# An antibody Fv against an unannotated actinomycete protein

A tryptophan in a long, mostly polar loop was the most distinctive residue of this site on an unannotated protein from Actinomycetes. The loop led into a β-strand, with helices nearby.

Target sequence: MEYSAAKKIFDVNVMATMRWTKKVTESWMGSNEGAVVNVASLAGIKPETGIGMYGVSKAALFQLTRQLAVELGPNIRVNAVAPAVVKTRFAEKLFVGQEEELAKRYAVGRLGEPEDVAAAVAFLGSSDAAWITGQILTLDGGVTLTGGF

Starting Fv: VH: QVHLVQSGSELKKPGASVKVSCKASGYTFTLYDMKWVRQAPGQGLEWMGWISAVSGKPAYAQGFTGRFVFSLDTSVDTAFLEISSLKTEDTGIYYCATNPPTIIDGIFIFLDRISVWGRGTLVTVSS VL: QSVLTQPPSASGTPGQSVNISCSGSSSIIRGNYIYWYQQLPGTAPKLLIYRNSNRHSGVPDRFSGSKSDTSASLAISGLRSEDEADYYCATYLGSSNSWLFGGGTKLTVL

The two are predicted to dock like this:
């Protein structure tokens, strides 16, 4: 991966969040409350060959999430999710014909789906998560713990 | 486009029960809390509370902690308000309402405001 | 106890400006964002103003909001007959995760 492509990845994944934070700070004068959930990646936790600065950018987003949680509290909670690769129509070729074998690698016994990530994001954004801020929630069905990653 | 479609008017006697439905469309139902607001005849808007679409856990405003029950059926994207042991003072219009998150480049922003309302369900309680 | 107080009524003639007030304690008004809702006869409330002064999508610029330490105001310039409605101020109380509504103001366009 060329350094110019790496800069674009960092701009999209990290600097956009910083720019948004400036906008929120300027716009959210007073004690109004809300929540922010950043979609990061398992790539920020586990390195992988061939992904270049992508994993680095997602790891940087973890610390940015923590920093924003401190700076924007108590009014705004800030968390992130770090999902593993999930089943999508686009990724179908990766698991067709071998889903049963791949599922054994996950502690929960199945591959993840986009709805699994959506549910976690909605929970972190809800008032049910009122005491949760600055956290990075790994969504991987336990695959990184079982060694099947 | 986000829509909340509420069930039709109800005419009930004191002591009966009523169940008002609020069917959501145009968004993923589990991303929003559902809010309930009452308006008695000739009166203003009154906050009743909310229910978490994620957990199904309700929270009730003071004065609504007894006979009022919020619930969900996520299989049909529908929220419910059930009122038991109806009294004549329960007569009014019951609104469901919600506030969708803003999504910017993988950033989900949940702000506290009420921007989408159902049309309201009139519940009339008379003997 | 938290209360948002509005005058029960207001009136004006077409083309005039009108202000609708919303008052409360400094801890409520100064400490929280104020929202304004319009309720046309026989319809559900609609959001007009959020966060003190921002117009919701599709709201004409003749509607404006402002706030001081103990009061907020909704101003309607160039008054039209279709503006005849009930108007509510509201705020979000983060400590209790709840909404507080004012008593409402019935606007009559004469």
């Amino acid at each position: 991966m060329e350094y110019s492509a790496a800069k674009k990845i960092f701009d999209v994944n990290v600097m956009a969040t910083m720019r948004w934070t400036k906008k929120v700070t300027e716009s959210w004068m007073g004690s109004n409350e809300g929540a922010v959930v950043n979609v990061a990646s398992l790539a920020g936790i586990k390195p992988e060959t061939g992904i270049g600065m992508y994993g680095v950018s997602k790891a940087a987003l973890f610390q940015l999430t923590r920093q924003l949680a401190v700076e924007l509290g108590p009014n705004i909670r800030v968390n992130a999710v770090a999902p593993a690769v999930v089943k999508t129509r686009f990724a179908e070729k990766l698991f067709v014909g071998q889903e049963e074998e791949l599922a054994k690698r996950y502690a929960v016994g199945r591959l993840g789906e986009p709805e699994d990530v959506a549910a976690a994001v909605a929970f972190l954004g809800s008032s049910d998560a009122a005491w949760i801020t600055g956290q990075i929630l790994t969504l991987d069905g336990g695959v990184t713990l079982t060694g099947g990653f | 486009q986000v829509h909340l479609v509420q069930s039709g008017s109800e005419l009930k006697k004191p002591g009966a029960s009523v169940k008002v439905s609020c069917k959501a469309s145009g968004y993923t139902f589990t991303l929003y809390d559902m809010k309930w607001v009452r308006q008695a005849p000739g009166q203003g808007l009154e906050w009743m509370g909310w229910i978490s679409a994620v957990s199904g856990k309700p929270a009730y405003a003071q004065g609504f902690t007894g006979r009022f029950v919020f619930s969900l059926d996520t299989s049909v994207d529908t929220a419910f308000l059930e009122i038991s042991s109806l009294k004549t003072e329960d007569t009014g219009i019951y609104y469901c309402a919600t506030n969708p998150p803003t999504i910017i480049d993988g950033i989900f922003i949940f702000l506290d405001r009420i921007s989408v309302w159902g049309r309201g369900t009139l519940v009339t309680v008379s003997s | 106890q938290s209360v948002l107080t509005q005058p029960p009524s207001a009136s004006g003639t077409p083309g005039q400006s009108v202000n609708i007030s919303c008052s409360g304690s400094s801890s409520i008004i100064r400490g929280n964002y104020i929202y304004w809702y319009q309720q046309l006869p026989g319809t559900a409330p609609k959001l007009l103003i959020y966060r003190n002064s921002n117009r919701h999508s599709g709201v004409p610029d003749r509607f404006s909001g402002s706030k001081s330490d103990t009061s907020a105001s909704l101003a309607i310039s160039g008054l039209r007959s279709e503006d005849e409605a009930d108007y509510y101020c509201a705020t979000y109380l983060g400590s209790s995760n709840s909404w507080l509504f004012g008593g409402g103001t019935k606007l009559t366009v004469l």

Every structure and effect on binding described here was computed with a model, and none was measured. Numbering runs sequentially along each chain and follows no antibody scheme.

In the starting design, CDR-H3 ran alongside the target strand, with heavy-chain Gly106, Phe108 and Phe110 making backbone hydrogen bonds to target Val39, Val37 and Ala35, respectively. Each mutant was built from the current lead and compared with it.

## The CDR-L1 rim and the CDR-H3 strand

The first mutant had isoleucine in place of light-chain Gly31, a CDR-L1 residue with no consistent target contact. Predicted affinity was essentially unchanged, and the starting design remained the current lead. The isoleucine only grazed target Asn32, so it probably buried little extra surface.

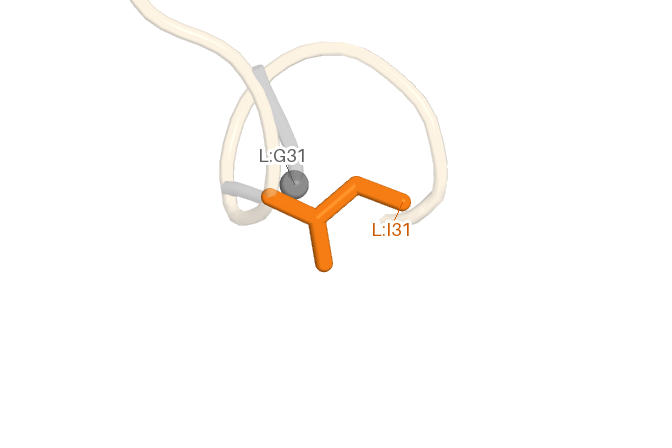
Isoleucine in place of light-chain Gly31, with the old binder overlaid on the new pose; old side chains are gray, new ones orange and target residues, where drawn, blue. Throughout, dashed lines are the polar contacts of just the one model drawn; the description keeps to bonds found in a majority of the models.

Next came leucine in place of heavy-chain Phe108, proline in place of heavy-chain Phe110 and histidine in place of light-chain Ser95. Phe108 had rested against target Val39 and Val121, and Phe110 against target Ala35, Val37, Val121 and Gly125, while Ser95 had brushed target Glu33. This mutant was a far poorer predicted binder and was dropped. The model could not place it reliably, so its contacts were unknown. Proline lacks a backbone NH and could have disrupted the strand pairing, although two aromatic rings also disappeared at once.

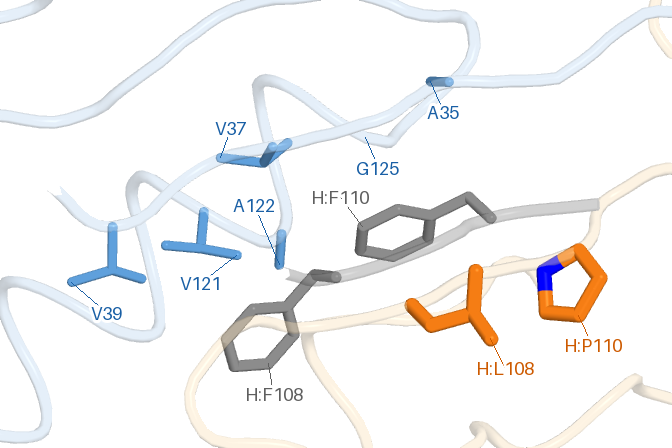
Proline and leucine in place of heavy-chain Phe110 and Phe108, overlaid on the earlier pose beside target Ala35, Val37, Val39 and Val121.

Further along CDR-H3, asparagine went in place of heavy-chain Asp112, whose negative charge had sat close to that of target Glu33. Predicted affinity increased greatly, making this the current lead. Asn112 lay against Glu33 and hydrogen-bonded to its backbone through both side chain and main chain, while light-chain Tyr33 lost contact with target Asn32. The likely explanation was that the neutral amide relieved charge repulsion and, unlike a carboxylate, could donate a hydrogen bond.

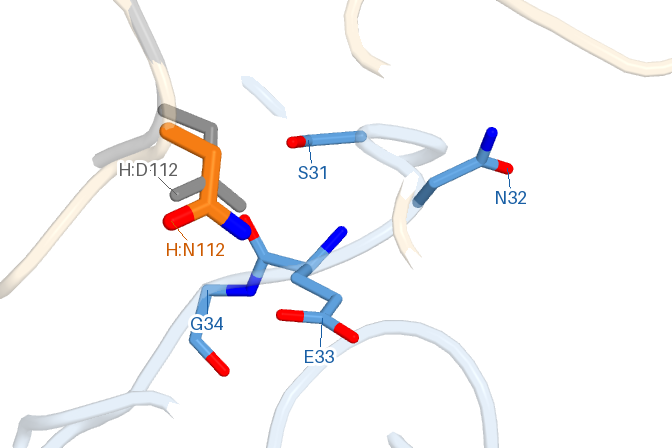
Asparagine in place of heavy-chain Asp112, with target Ser31, Asn32, Glu33 and Gly34.

## The hydrophobic patch between strand and helix

Another mutant combined phenylalanine in place of heavy-chain Val54, valine in place of heavy-chain Phe108 and serine in place of light-chain Tyr35. In the current lead, Val54 touched target Ala122, Phe108 spanned target Val39 and Val121, and Tyr35 no longer had a regular partner. The result was a predicted loss, and none of the replacements was kept.

Phe54 met target Ala119, and Ser35 found no stable contact. Val108 kept the backbone bond and the Val121 contact but did not reach Val39, and heavy-chain Phe110 lost its contact with target Val37. Thinner packing over the strand was a plausible cause, though no replacement was tested alone.

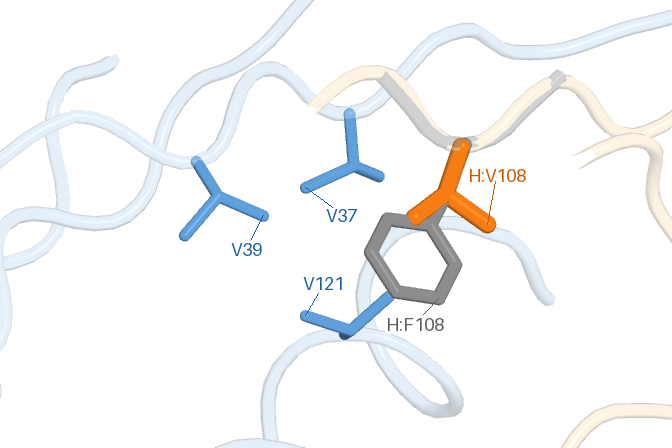
Valine in place of heavy-chain Phe108, with target Val37, Val39 and Val121.

In CDR-H1, valine was tried in place of heavy-chain Thr30, which had only skimmed target Ala122. Predicted affinity stayed about level, so threonine was retained. The valine did settle against target Ala118, but such a small contact at the edge of the patch probably added little.

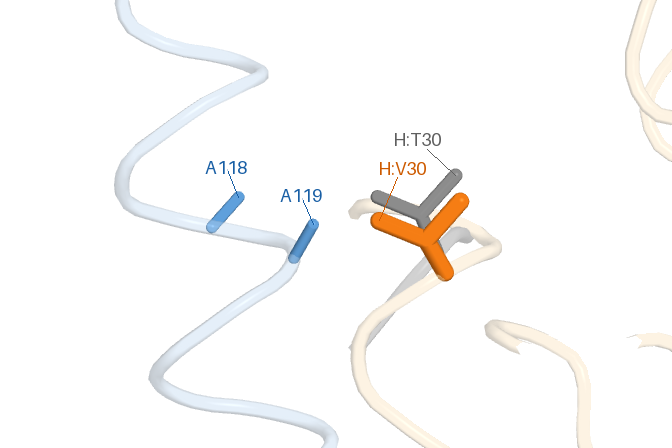
Valine in place of heavy-chain Thr30, with target Ala118 and Ala119.

Glycine then went in place of heavy-chain Phe110, which had bonded to the backbone of target Ala35 and nestled among Ala35, Val37, Val121 and Gly125. Predicted affinity was far lower, and the mutant was discarded. No dependable model of the complex emerged. This single replacement showed that the prediction relied on Phe110, presumably because its ring covered the hydrophobic patch. Glycine's flexibility may also have loosened the loop.

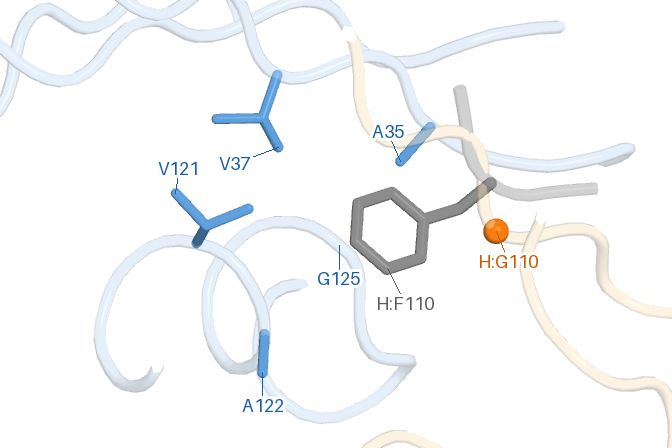
Glycine in place of heavy-chain Phe110, with target Ala35, Val37, Val121, Ala122 and Gly125.

## The loops around target Met29 and Asp128

On the light chain, valine was put in place of Tyr33. The tyrosine had lain along target Met29, Gly30 and Ser31, hydrogen-bonding to the backbone of Met29 and Gly30. The mutant was a better predicted binder and became the current lead. Val33 touched only target Asn32 and made none of those hydrogen bonds, so the contacts did not explain the gain.

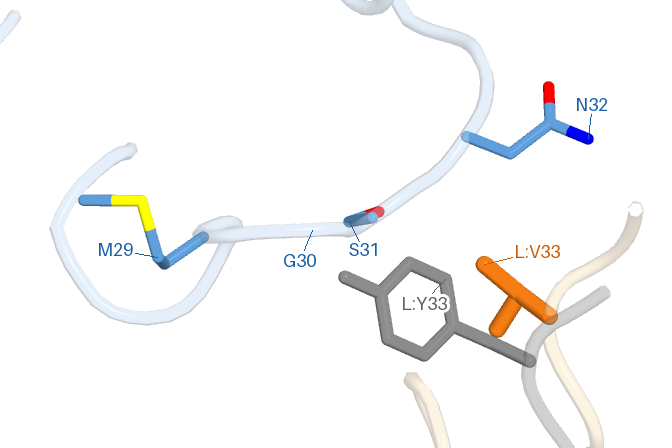
Valine in place of light-chain Tyr33, with target Met29, Gly30, Ser31 and Asn32.

The following mutant carried arginine in place of heavy-chain Lys57, a CDR-H2 residue without a persistent target contact. There was no appreciable change in predicted affinity, and the current lead kept its lysine. Arg57 nevertheless formed a salt bridge with target Asp128. The cost of stripping water from both charges may have offset their attraction.

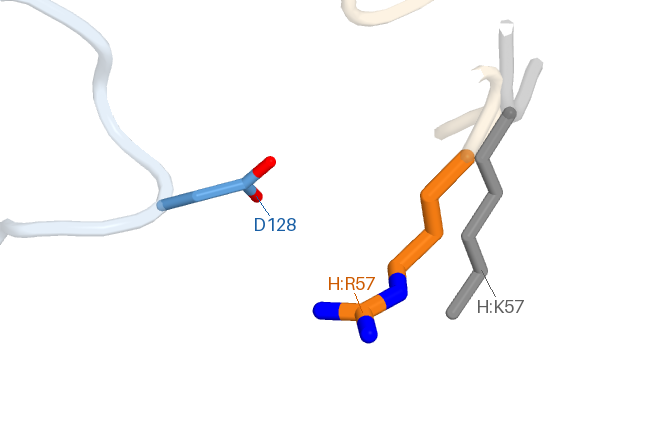
Arginine in place of heavy-chain Lys57, with target Asp128.

Methionine in place of heavy-chain Trp50 was then tested with valine in place of heavy-chain Leu111 and lysine in place of light-chain Arg51. Trp50 had just reached target Ser127. Leu111 and Arg51 had both leaned on target Trp28, and Arg51 had also bonded to the backbone of target Ser27. The mutant was a comparable predicted binder and was not carried forward.

Met50 remained marginal, Val111 shifted to target Met29, and Lys51 made only glancing contacts along the same loop. This suggested that the contacts with Trp28 were dispensable, unless opposing effects had cancelled.

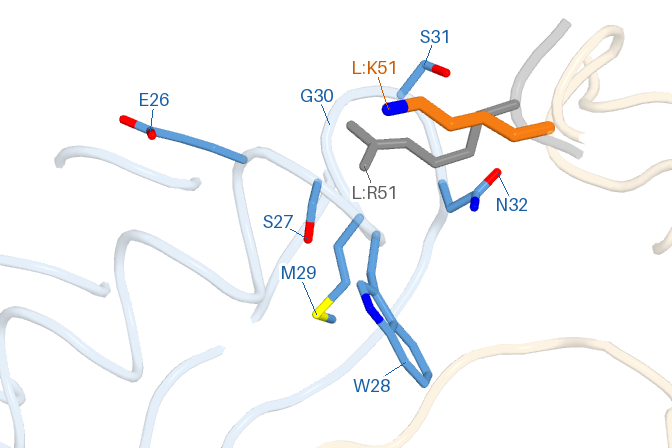
Lysine in place of light-chain Arg51, with the target loop from Glu26 to Asn32.

A further mutant had leucine in place of heavy-chain Ser52, arginine in place of heavy-chain Lys57 and tyrosine in place of light-chain Val33. Ser52 had lightly touched target Asp128, Lys57 had lacked a steady partner, and Val33 had sat against target Asn32. Together they gave a predicted gain, and all three entered the current lead.

Leu52 lay against target Ser126 and Asp128, and Arg57 again paired with Asp128. The restored Tyr33 bonded to the backbone of target Ser27 and Met29 and touched Met29 and Glu33, while light-chain Arg51 lost its bond to Ser27. Arginine alone had been neutral and tyrosine had earlier trailed valine, so Leu52, perhaps by shielding the salt bridge, was a plausible contributor. No mutant isolated it, however.

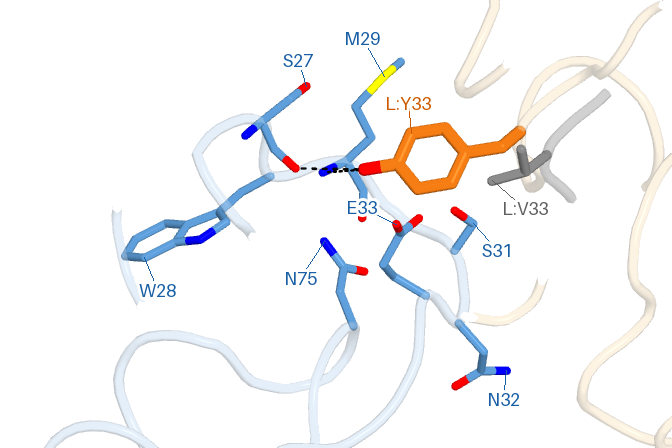
Tyrosine in place of light-chain Val33, with target residues including Ser27, Trp28, Met29 and Glu33.

## The helix beside CDR-H1

The next combination was tyrosine in place of heavy-chain Leu31, leucine in place of heavy-chain Tyr32 and glutamate in place of light-chain Asn97. Leu31 had contacted target Ala122, Tyr32 had made no lasting contact, and Asn97 by now only grazed target Ser127. Predicted affinity was higher, and this mutant took over as the current lead.

Tyr31 stretched across target Ala118, Val121 and Ala122, Leu32 stayed unengaged, and Glu97 hydrogen-bonded to Ser127. Heavy-chain Arg57 added a bond to Ser127 and close contact with target Asp128, and light-chain Gly31 gained a backbone bond to target Ser31. Heavy-chain Phe110 lost its packing against target Ala35. Broader coverage of the helix and a fuller polar network could both have helped, but their shares could not be separated.

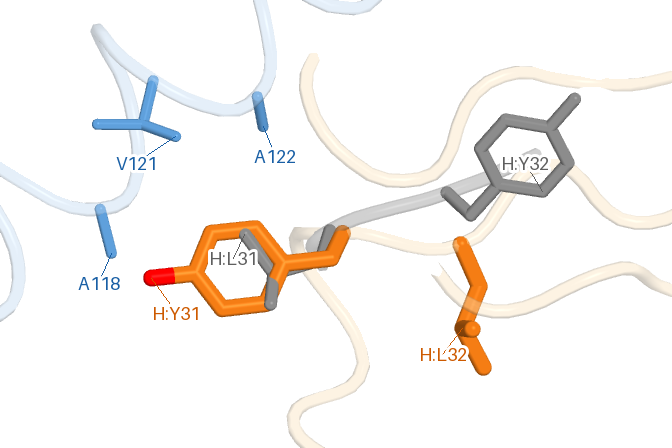
Tyrosine and leucine in place of heavy-chain Leu31 and Tyr32, with target Ala118, Val121 and Ala122.

## The strand and neighboring target Glu33

Leucine in place of heavy-chain Phe110 was combined with serine in place of heavy-chain Asn112 and leucine in place of light-chain Tyr92. Phe110 had covered target Val37, Val121 and Gly125, Asn112 had bonded to the backbone of target Asn32 and Glu33, and Tyr92 had brushed Asn32. Predicted affinity decreased sharply, so the current lead stood.

Leu110 kept the backbone bond to target Ala35 but reached neither valine, and Ser112 retained only a side-chain bond to the Glu33 backbone. Glu33 also lost its salt bridge with heavy-chain Arg113 and its contacts with heavy-chain Leu111 and light-chain Tyr33. New packing of heavy-chain Ile109 against target Val36, and of light-chain Glu97 against target Ser127, did not compensate. Both the hydrophobic anchor and the network around Glu33 had probably been weakened.

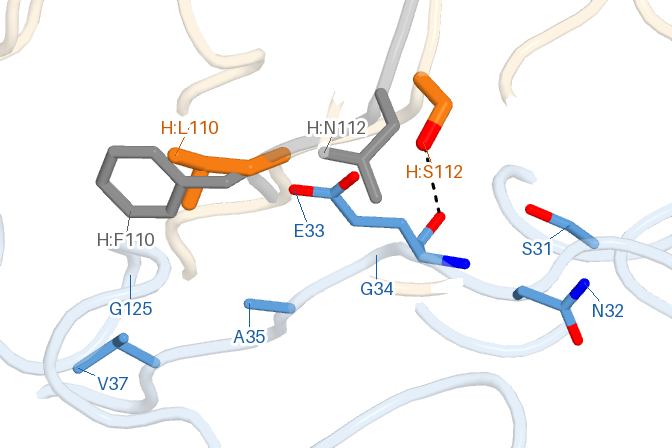
Leucine and serine in place of heavy-chain Phe110 and Asn112, with target residues including Asn32, Glu33, Ala35, Val37 and Gly125.

Another mutant had tyrosine in place of heavy-chain Phe108, alanine in place of light-chain Gly31 and serine in place of light-chain Tyr33. Phe108 had bridged target Val39 and Val121, Gly31 had bonded to target Ser31, and Tyr33 had touched target Trp28, Met29 and Glu33. Predicted affinity hardly moved, and the replacements were set aside.

Tyr108 reproduced the phenylalanine's contacts, Ala31 lost the backbone bond, and Ser33 hydrogen-bonded to Glu33. Heavy-chain Leu111 and light-chain Arg51 regained Trp28, while Leu111 and heavy-chain Arg113 let go of Glu33. The aromatic ring seemed to preserve the core while the rim exchanged contacts.

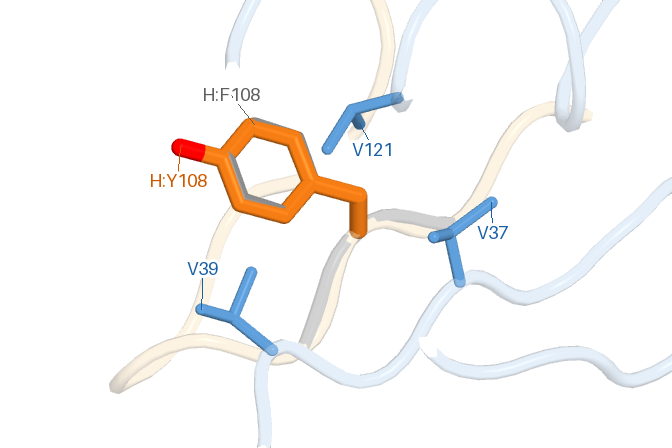
Tyrosine in place of heavy-chain Phe108, with target Val37, Val39 and Val121.

Phenylalanine was also tried in place of light-chain Tyr33, which had bonded to the backbone of target Met29 besides touching Trp28, Met29 and Glu33. It brought neither a clear predicted gain nor a loss, and tyrosine stayed. Phe33 rested against target Met29, Gly30 and Glu33 without that bond, implying that the hydroxyl contributed little.

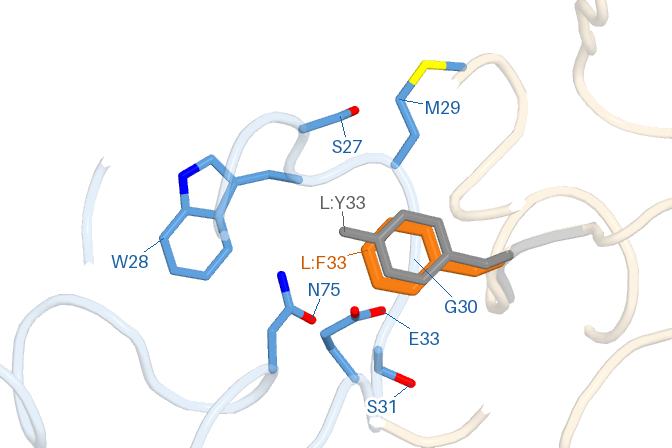
Phenylalanine in place of light-chain Tyr33, with target residues including Trp28, Met29, Gly30 and Glu33.

## The whole interface

The best design overall carried heavy-chain Tyr31, Leu32, Leu52, Arg57 and Asn112 plus light-chain Glu97, with light-chain position 33 back at its original tyrosine. It was a far better predicted binder than the start, and its interface was modelled with confidence.

Final Fv: VH: QVHLVQSGSELKKPGASVKVSCKASGYTFTYLDMKWVRQAPGQGLEWMGWILAVSGRPAYAQGFTGRFVFSLDTSVDTAFLEISSLKTEDTGIYYCATNPPTIIDGIFIFLNRISVWGRGTLVTVSS VL: QSVLTQPPSASGTPGQSVNISCSGSSSIIRGNYIYWYQQLPGTAPKLLIYRNSNRHSGVPDRFSGSKSDTSASLAISGLRSEDEADYYCATYLGSSESWLFGGGTKLTVL

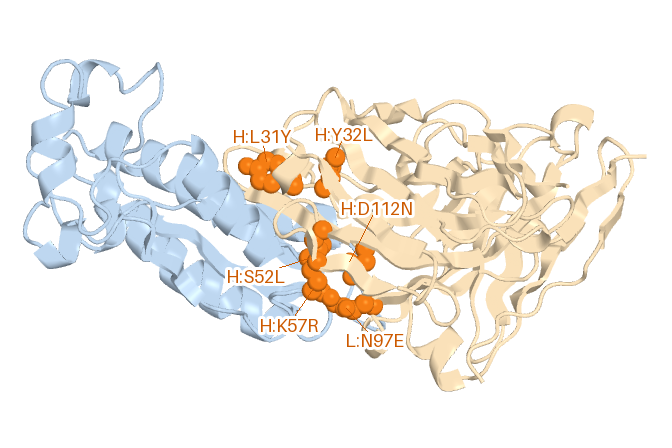
The final complex, with the target pale blue, the binder pale orange and side chains that differ from the start as orange spheres.

The predictions favored a CDR-H3 that paired with the target strand and laid aromatic rings over target Val37, Val39 and Val121. That meant phenylalanine at heavy-chain 110 and phenylalanine, or apparently tyrosine, at heavy-chain 108. Beside target Glu33, they strongly favored neutral asparagine over aspartate at heavy-chain 112.

With less certainty, because the replacements came in groups, they favored heavy-chain Tyr31 across the helix, and heavy-chain Leu52 and Arg57 with light-chain Glu97 around target Ser126 to Asp128. Light-chain position 33 accepted varied side chains, with a preference that may have depended on its surroundings. The choices to avoid were a negative charge at heavy-chain 112, glycine at heavy-chain 110 and, judging from the combined mutants, proline at 110 or smaller aliphatic residues in place of either CDR-H3 ring.